The target is a polyketide cyclase / dehydrase and lipid transport protein from Pseudonocardiaceae.

Target sequence: MTSNDDPGERRGEQSRAVRPGEQSRTRAELTVPVDVNVPAEALWEVVSDLEGQSEWMLGTRVEITGGDGRSVGTELRAVTGLGPLGVADTMRVTEWVEPLAGAHEAHREPREREVRRIVVTHTGTVIRGDGVFAVEDLGPGRSRFLWSELLELPFGALGRLGWPVVRPVFRAGVAHSLRRMARRTEDRHRAVGRSEGGAPR

Starting minibinder: HHHHHEEEEEAEEDIEEIIVGIITLIALIAALVEMIEEREEEEEGDEAEKEEAREIIAFIVHVIVIFLNWLIEMVKDVIEEEEEAQQ

Predicted complex (target, then binder):
Amino acid sequence: MTSNDDPGERRGEQSRAVRPGEQSRTRAELTVPVDVNVPAEALWEVVSDLEGQSEWMLGTRVEITGGDGRSVGTELRAVTGLGPLGVADTMRVTEWVEPLAGAHEAHREPREREVRRIVVTHTGTVIRGDGVFAVEDLGPGRSRFLWSELLELPFGALGRLGWPVVRPVFRAGVAHSLRRMARRTEDRHRAVGRSEGGAPR
Amino acid sequence: HHHHHEEEEEAEEDIEEIIVGIITLIALIAALVEMIEEREEEEEGDEAEKEEAREIIAFIVHVIVIFLNWLIEMVKDVIEEEEEAQQ
């Protein structure tokens, strides 16, 4: 159906912006930032390695279960916990946006808005919604990683009561994991810069 | 460069927050149990609703186990950071 392209005074936003009968369900939103003393490109190499996230995420192992691990359609499984008490959560990459490799010819570009973002959508039955991983350029040698969860609470009023308790704990665990990642990334970046200059010891 | 002592204090605050959260989740379980008992006495709820409430309790227990595991790992990280700072 070709939409009328224009000022037909049709404001279809009512049907898209607010669905009838769907008030904002209680949303569970959480964003945890960490600033890292590396260029955005170096940070992106670390956080876009999805299986490598297992090395800093508390109690969690991430495995690629389908796709190439670097594009839309990639399937993931994250297992959190101990042995038979582990909880598996499945996800699919639904967005992957990053600067084009061929655009590097404009290496003298001013700070342009290069988008670095991955969205994973939960495909399990209890937790629904999206995880968003984004990197921002904060200037020379500085960048920021943003871990976001945009979840739909599954338990009605009890979910609304539980989220204020779970959110601070989840935030604390993610913040710790991101600090672990940041230190490893900075150390690796510093070591690479030194090893090329000769390294008598 | 950051001082590790400031990060250690943030980790201790995060650990305390996790402990409080776990205690609060336990209180939530107790409230759910009371709701189940009230509905059994009233005989108005059906068995599917009571089974759903029990499933929510089981889920919260799993969440508590996950958070306890995180707590253990965070404490181990703090100890390891203190050992590295002494080298």
């Amino acid at each position: 159906m070709t939409s009328n392209d224009d000022p037909g005074e049709r404001r279809g936003e009512q049907s898209r912006a607010v669905r009838p009968g769907e008030q904002s369900r209680t949303r569970a939103e959480l964003t945890v930032p960490v600033d890292v003393n590396v260029p955005a490109e170096a940070l992106w190499e670390v956080v876009s390695d999805l299986e490598g996230q297992s090395e800093w995420m508390l109690g969690t192992r991430v495995e690629i279960t389908g796709g190439d691990g670097r594009s839309v359609g990639t399937e993931l499984r994250a297992v959190t916990g101990l042995g038979p008490l582990g909880v598996a959560d499945t996800m699919r990459v639904t967005e992957w946006v990053e600067p084009l490799a061929g655009a590097h010819e404009a290496h003298r570009e001013p700070r342009e808005r290069e988008v670095r973002r991955i969205v994973v959508t939960h495909t399990g039955t209890v937790i629904r919604g999206d995880g968003v991983f984004a990197v921002e350029d904060l200037g020379p040698g500085r960048s920021r990683f943003l871990w976001s969860e945009l979840l739909e609470l599954p338990f009605g009023a009890l979910g609304r009561l539980g989220w204020p308790v779970v959110r601070p704990v989840f935030r604390a665990g993610v913040a710790h994991s991101l600090r672990r990642m940041a230190r490893r990334t900075e150390d690796r970046h510093r070591a690479v810069g030194r090893s090329e200059g000769g390294a008598p010891r | 460069h950051h001082h590790h002592h400031e990060e250690e204090e943030e980790a201790e605050e995060d650990i305390e927050e996790i402990i409080v959260g776990i205690i609060t989740l336990i209180a939530l379980i107790a409230a759910l149990v009371e709701m189940i008992e009230e509905r059994e006495e009233e005989e108005e709820g059906d068995e599917a609703e009571k089974e759903e409430a029990r499933e929510i309790i089981a889920f919260i227990v799993h969440v508590i186990v996950i958070f306890l595991n995180w707590l253990i790992e965070m404490v181990k990280d703090v100890i390891e950071e203190e050992e590295e700072a002494q080298q």

All structures and outcomes here were computed by a predictive model, and binding was never measured.

## Variant 1: E10Y and N69Q

The mutations were E10->Y in the binder's first helix and N69->Q in its second. E10 had grazed target R179, and N69 target G59 and L82. Predicted binding was essentially unchanged. Y10 rested against R179, and Q69 reached target G81 and L82, hydrogen bonding to the L82 backbone. These contacts brought no net benefit, and the starting design remained the reference.

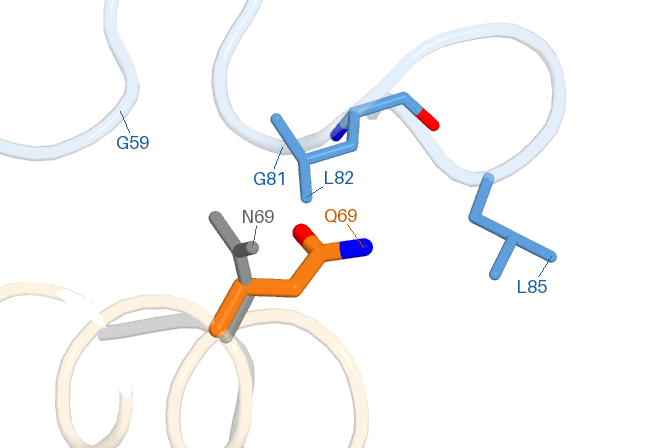
N69->Q near target G59, G81, L82 and L85, with the old side chain gray, the new one orange and target residues blue. Dashes in these pictures mark polar contacts in a single prediction; the text counts only contacts that most of the models share.

## Variant 2: D14W, E73S and D77K

D14->W, E73->S and D77->K replaced acids that formed salt bridges, D14 with target R171 and R179, the others with target R180. Predicted affinity was lower. W14 lay against target A172, G173 and H176, but those bridges were gone and K77 sat beside the positive R180. Charge mismatch is a likely cause.

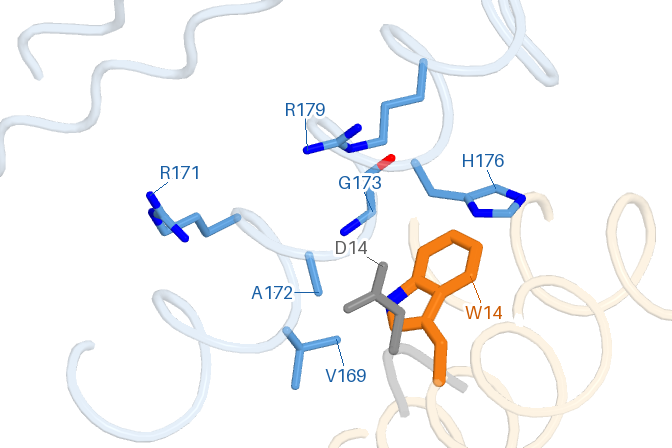
D14->W among target R171, A172, G173, H176 and R179.

## Variant 3: F59E, W70F and M74I

This variant combined F59->E, W70->F and M74->I. Binder F59 had touched target V126 and F155; W70, target L58, F170 and G173; and M74, target L58 and H176. The set is expected to reduce affinity. F70 and I74 kept those neighbors, although F70 could not make tryptophan's hydrogen bond to the L58 backbone. E59 lost V126 and put a charge on a hydrophobic patch, making it the likeliest culprit.

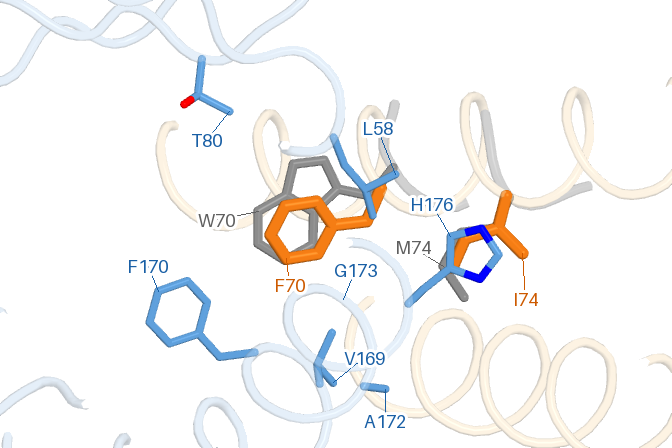
W70->F and M74->I near target L58, F170, G173 and H176.

## Variant 4: E17T and W70L

E17->T removed an acid paired with target R171, and W70->L replaced the ring lying against target L58, F170 and G173. Predicted binding was reduced. T17 touched target P168, V169 and A172, while L70 no longer reached F170. Leucine may be too small here, though the lost salt bridge could also matter.

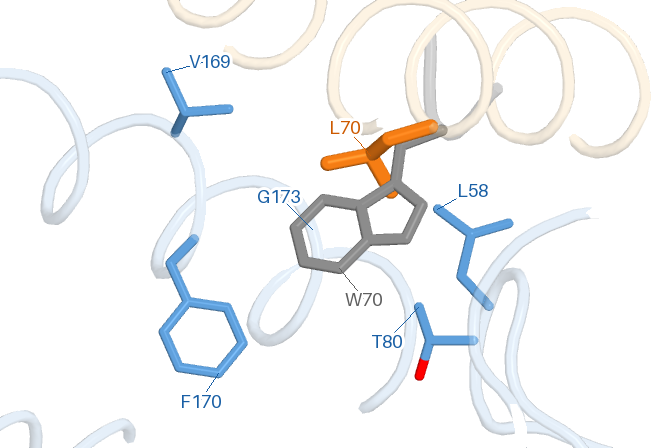
W70->L near target L58, F170 and G173.

## Variant 5: F59Y and D77Y

Next came F59->Y, beside target V126 and F155, and D77->Y, where aspartate had bonded to target H176 and R180. Predicted affinity hardly moved. Y59 settled against target V126, I127 and P154, and Y77 against H176. Aromatic packing may have made up for the lost polar contacts. The reference stayed the same.

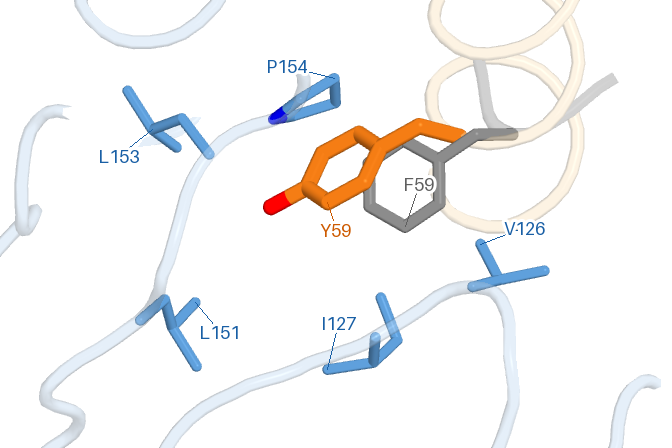
F59->Y near target V126, I127 and P154, with the old binder laid onto the new pose.

## Variant 6: F59D and D77Q

The same binder positions received F59->D and D77->Q, replacing the ring on target V126 and F155 and the acid on target R180. Predicted affinity was far lower. The model could not place the binder reliably, leaving no contacts to interpret. As with E59, an acid on the hydrophobic patch is a plausible problem.

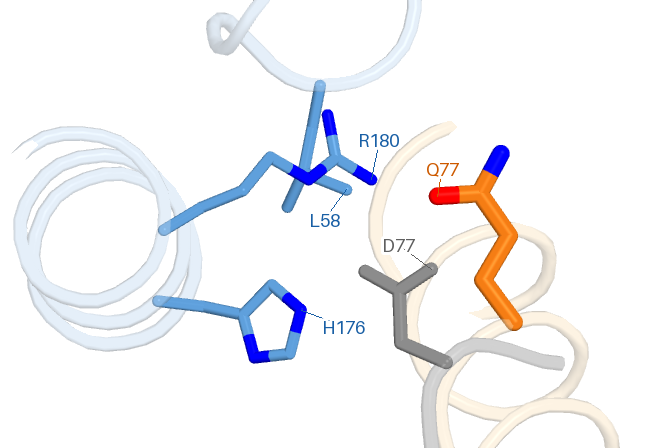
D77->Q near target L58, H176 and R180, with the variant laid onto the earlier design's pose.

## Variant 7: L32M and F67V

L32->M changed a contact with target L158, and F67->V shrank a side chain touching target V166 and V169. Predicted binding stayed about level, so neither was kept. M32 still met L158, while V67 retained only V169. Binder E73 and E81 also lost their salt bridges, suggesting that these can be spared in some settings.

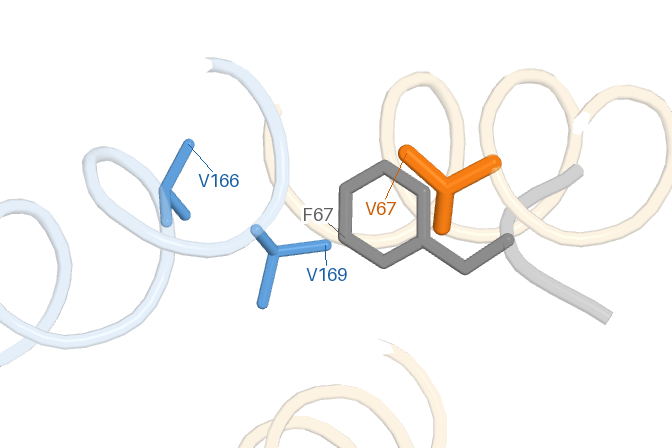
F67->V beside target V166 and V169.

## Variant 8: E52Y, N69T and M74I

E52->Y, N69->T and M74->I all lay in the second helix. E52 had no stable partner, N69 skimmed target G59 and L82, and M74 touched target L58 and H176. Together they are expected to enhance affinity, and this variant became the reference.

Y52 reached target F155, T69 fitted against target G59, T80 and G81, and I74 kept methionine's partners. An extra aromatic contact and a compact threonine against glycines could both help, but neither was tested alone.

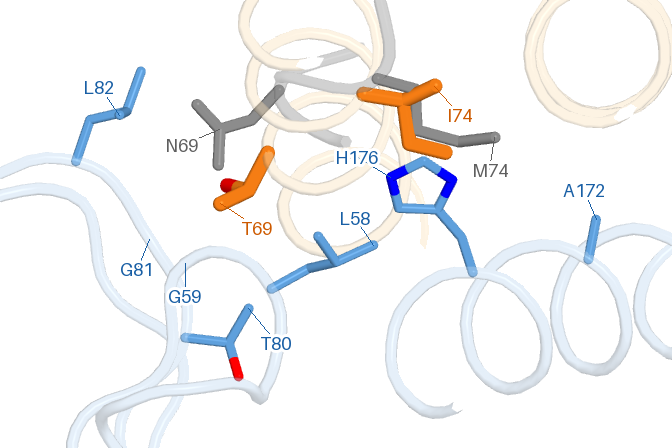
N69->T and M74->I near target L58, G59, T80, G81 and H176.

## Variant 9: E73M, I74R and D77F

E73->M, I74->R and D77->F altered the residues facing target L58, H176 and R180. Predicted affinity fell sharply. R74 hydrogen bonded to H176 but left L58, and R180 had no acidic partner. The binder shifted, also losing salt bridges from its first helix. Swapping acids for neutral residues while adding arginine probably suited this basic surface poorly.

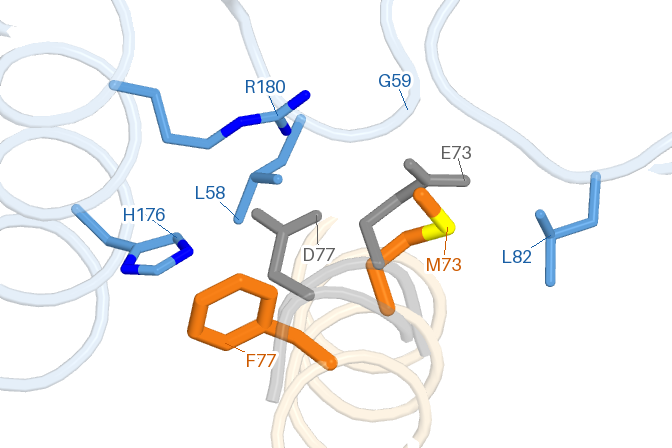
E73->M and D77->F near target L58, H176 and R180.

## Variant 10: E17W, I56L and W70E

Here the mutations were E17->W, I56->L and W70->E. E17 had paired with target R171, I56 had touched target F155 and L158, and W70 had covered target L58, F170 and G173. Predicted binding was greatly reduced. The binder moved, with W17 on target A172, L56 off F155 and E70 off F170. A charge in tryptophan's hydrophobic site was probably especially costly.

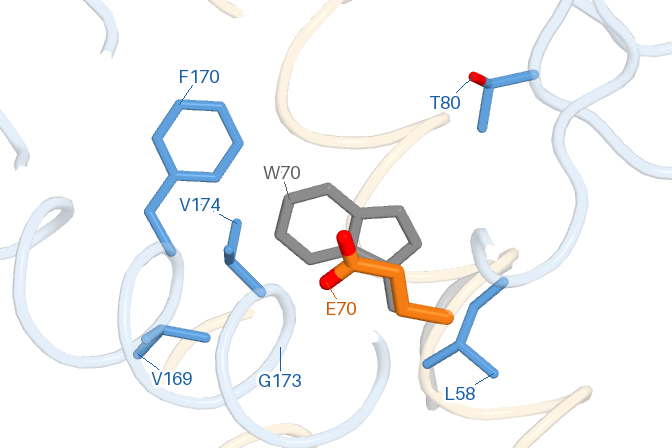
W70->E near target L58, F170 and G173.

## Variant 11: D14E and E55G

D14->E lengthened the acid bridging target R171 and R179, and E55->G removed a side chain that only brushed target F155. No clear change in affinity was predicted. E14 kept R179 and traded R171 for a hydrogen bond to target H176, perhaps an even exchange, while G55 remained peripheral. Neither was carried forward.

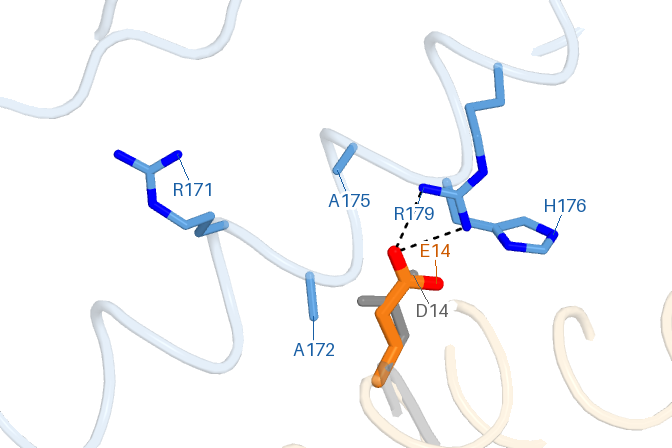
D14->E among target R171, A172, H176 and R179.

## Variant 12: E73G and V75T

E73->G removed a side chain that met target L58, G59 and R180, while V75->T changed one with no lasting target contact. The pair is expected to reduce affinity. G73 made only a faint contact with L58, and T75 stayed out of the interface. Lost packing and charge pairing, along with glycine's tendency to loosen helices, could explain the result.

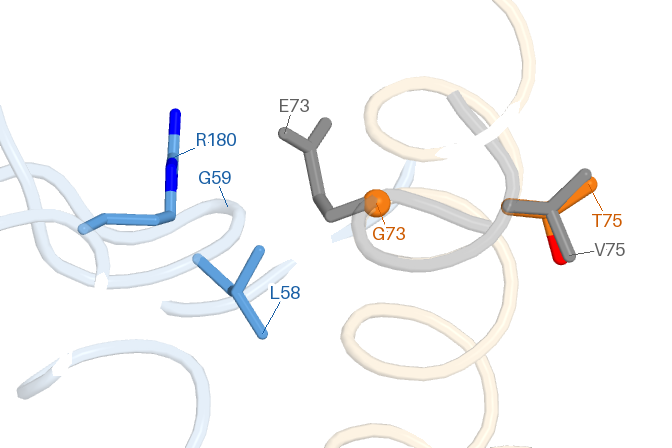
E73->G and V75->T, with target L58, G59 and R180.

## Variant 13: E10K and D14E

E10->K was paired with D14->E. In the reference, both acids formed salt bridges with target R179, and D14 also with target R171. Predicted binding was improved, making this the new reference.

K10 lay along R179, while E14 bridged to it and hydrogen bonded to target H176. Since D14->E brought no gain alongside E55->G, the lysine or the combination may be responsible. The contacts do not explain why giving up a salt bridge at position 10 would help.

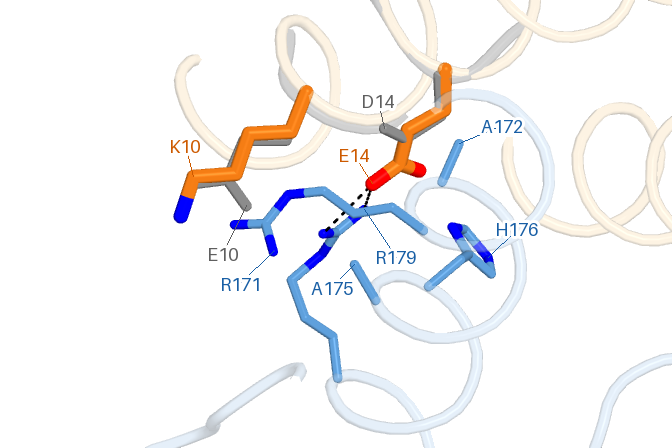
D14->E and E10->K near target A172, H176 and R179.

## Variant 14: F67Y and D77R

F67->Y added a hydroxyl to the ring on target V166 and V169, and D77->R reversed the charge facing target H176 and R180. Predicted affinity was much lower. Y67 kept its neighbors and hydrogen bonded to the V166 backbone. R77, however, crowded R180, which also lost its bridge to binder E73. As with K77, repulsion is the likely explanation.

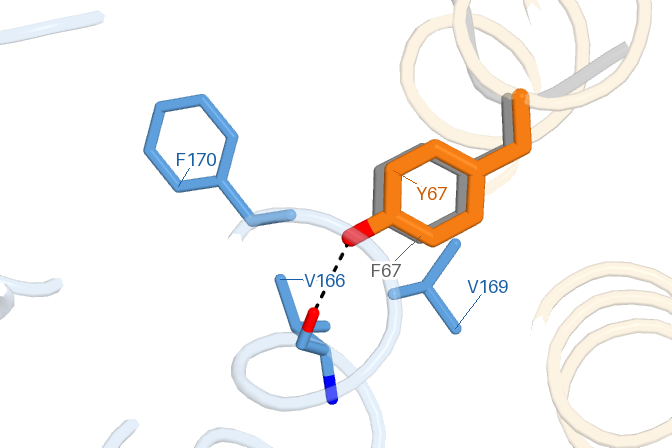
F67->Y beside target V166, V169 and F170.

## Variant 15: E55D, E73S and E81Q

This variant carried E55->D, E73->S and E81->Q. E55 had grazed target F155, while E73 and E81 paired with target R180 and R183. A large drop in affinity was predicted. D55 had no stable contact, S73 kept only target L58, and Q81 scarcely reached R183. The binder shifted as well. Variant 7 had tolerated losing these bridges, so removing the charges themselves, or E73's packing, may be what mattered.

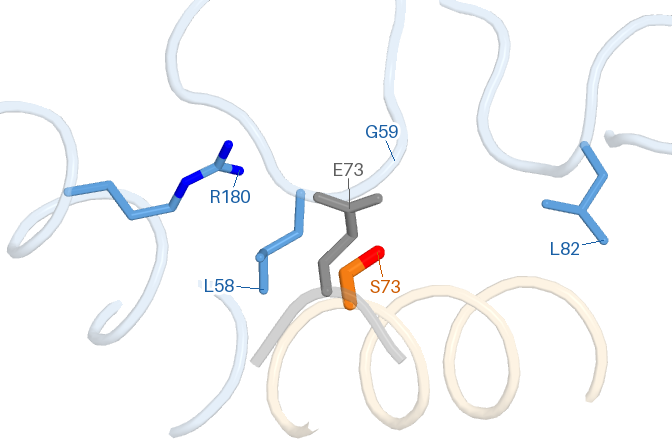
E73->S near target L58, G59 and R180.

## Variant 16: K10E, T69S and I74M

K10->E and I74->M restored starting residues, beside target R179 and target L58 and H176 respectively. T69->S trimmed a residue touching target G59, T80, G81 and L82. Predicted affinity was lower. E10 regained its salt bridge and M74 kept the same partners, but S69 lost G59 and T80, and binder E14 lost its bond to H176. Threonine's methyl group may matter, though the reversions could share the blame.

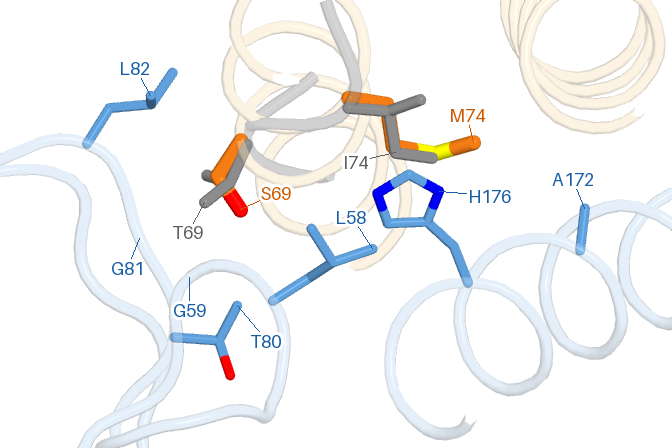
T69->S and I74->M near target L58, G59, T80, G81, L82 and H176.

## Variant 17: V65I and W70F

V65->I enlarged a residue on target V87, and W70->F put a smaller ring against target L58, F170 and G173. Predicted binding was effectively unchanged, and the reference stood. I65 also reached target L85, while F70 kept tryptophan's neighbors and added target M57. Phenylalanine thus seems adequate here, which further implicates F59->E in variant 3.

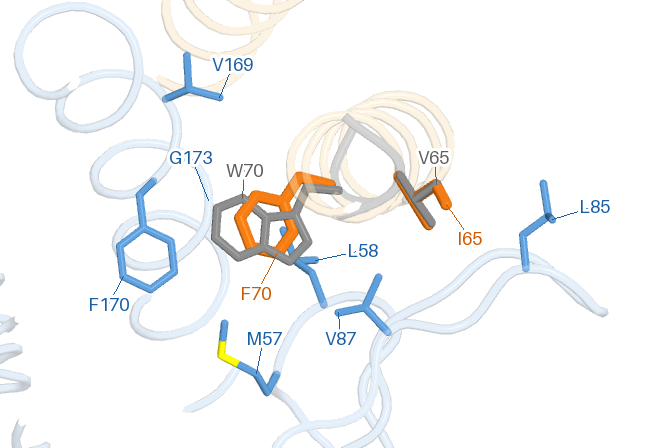
W70->F and V65->I near target M57, L58, L85, V87, F170 and G173.

## What the predictions favor

The best design was variant 13, carrying E10->K, D14->E, E52->Y, N69->T and M74->I, with a confidently modelled interface and far higher predicted affinity than the start.

Final sequence: HHHHHEEEEKAEEEIEEIIVGIITLIALIAALVEMIEEREEEEEGDEAEKEYAREIIAFIVHVIVIFLTWLIEIVKDVIEEEEEAQQ

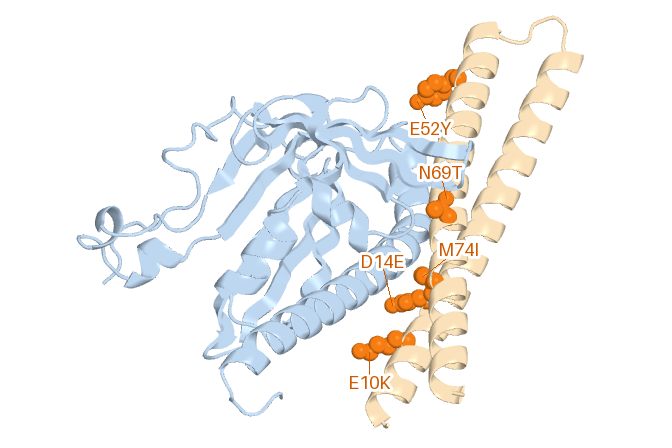
The final complex, with the target pale blue, the binder pale orange and side chains that differ from the start as orange spheres.

The predictions favor a hydrophobic center with aromatic residues at binder position 70, against target L58, F170 and G173, and at 59, against target V126, P154 and F155. Binder I18, L25, I56, I66 and F67 supply further nonpolar packing. Y52 on target F155, T69 on the target's G59 and T80 to L82, and I74 on target L58 and H176 were favored as a group.

Toward the target's basic face, they favor mostly acids: binder E14 at target H176 and R179, E73 and D77 at target R180, and E7 and E81 at target R183. There were exceptions, as the best design had K10 and one variant tolerated Y77.

The mutations to avoid, although always tested alongside others, are acids at binder positions 59 or 70, leucine at 70, positive charge at 77, and replacement of E73, all of which came with weaker predicted binding.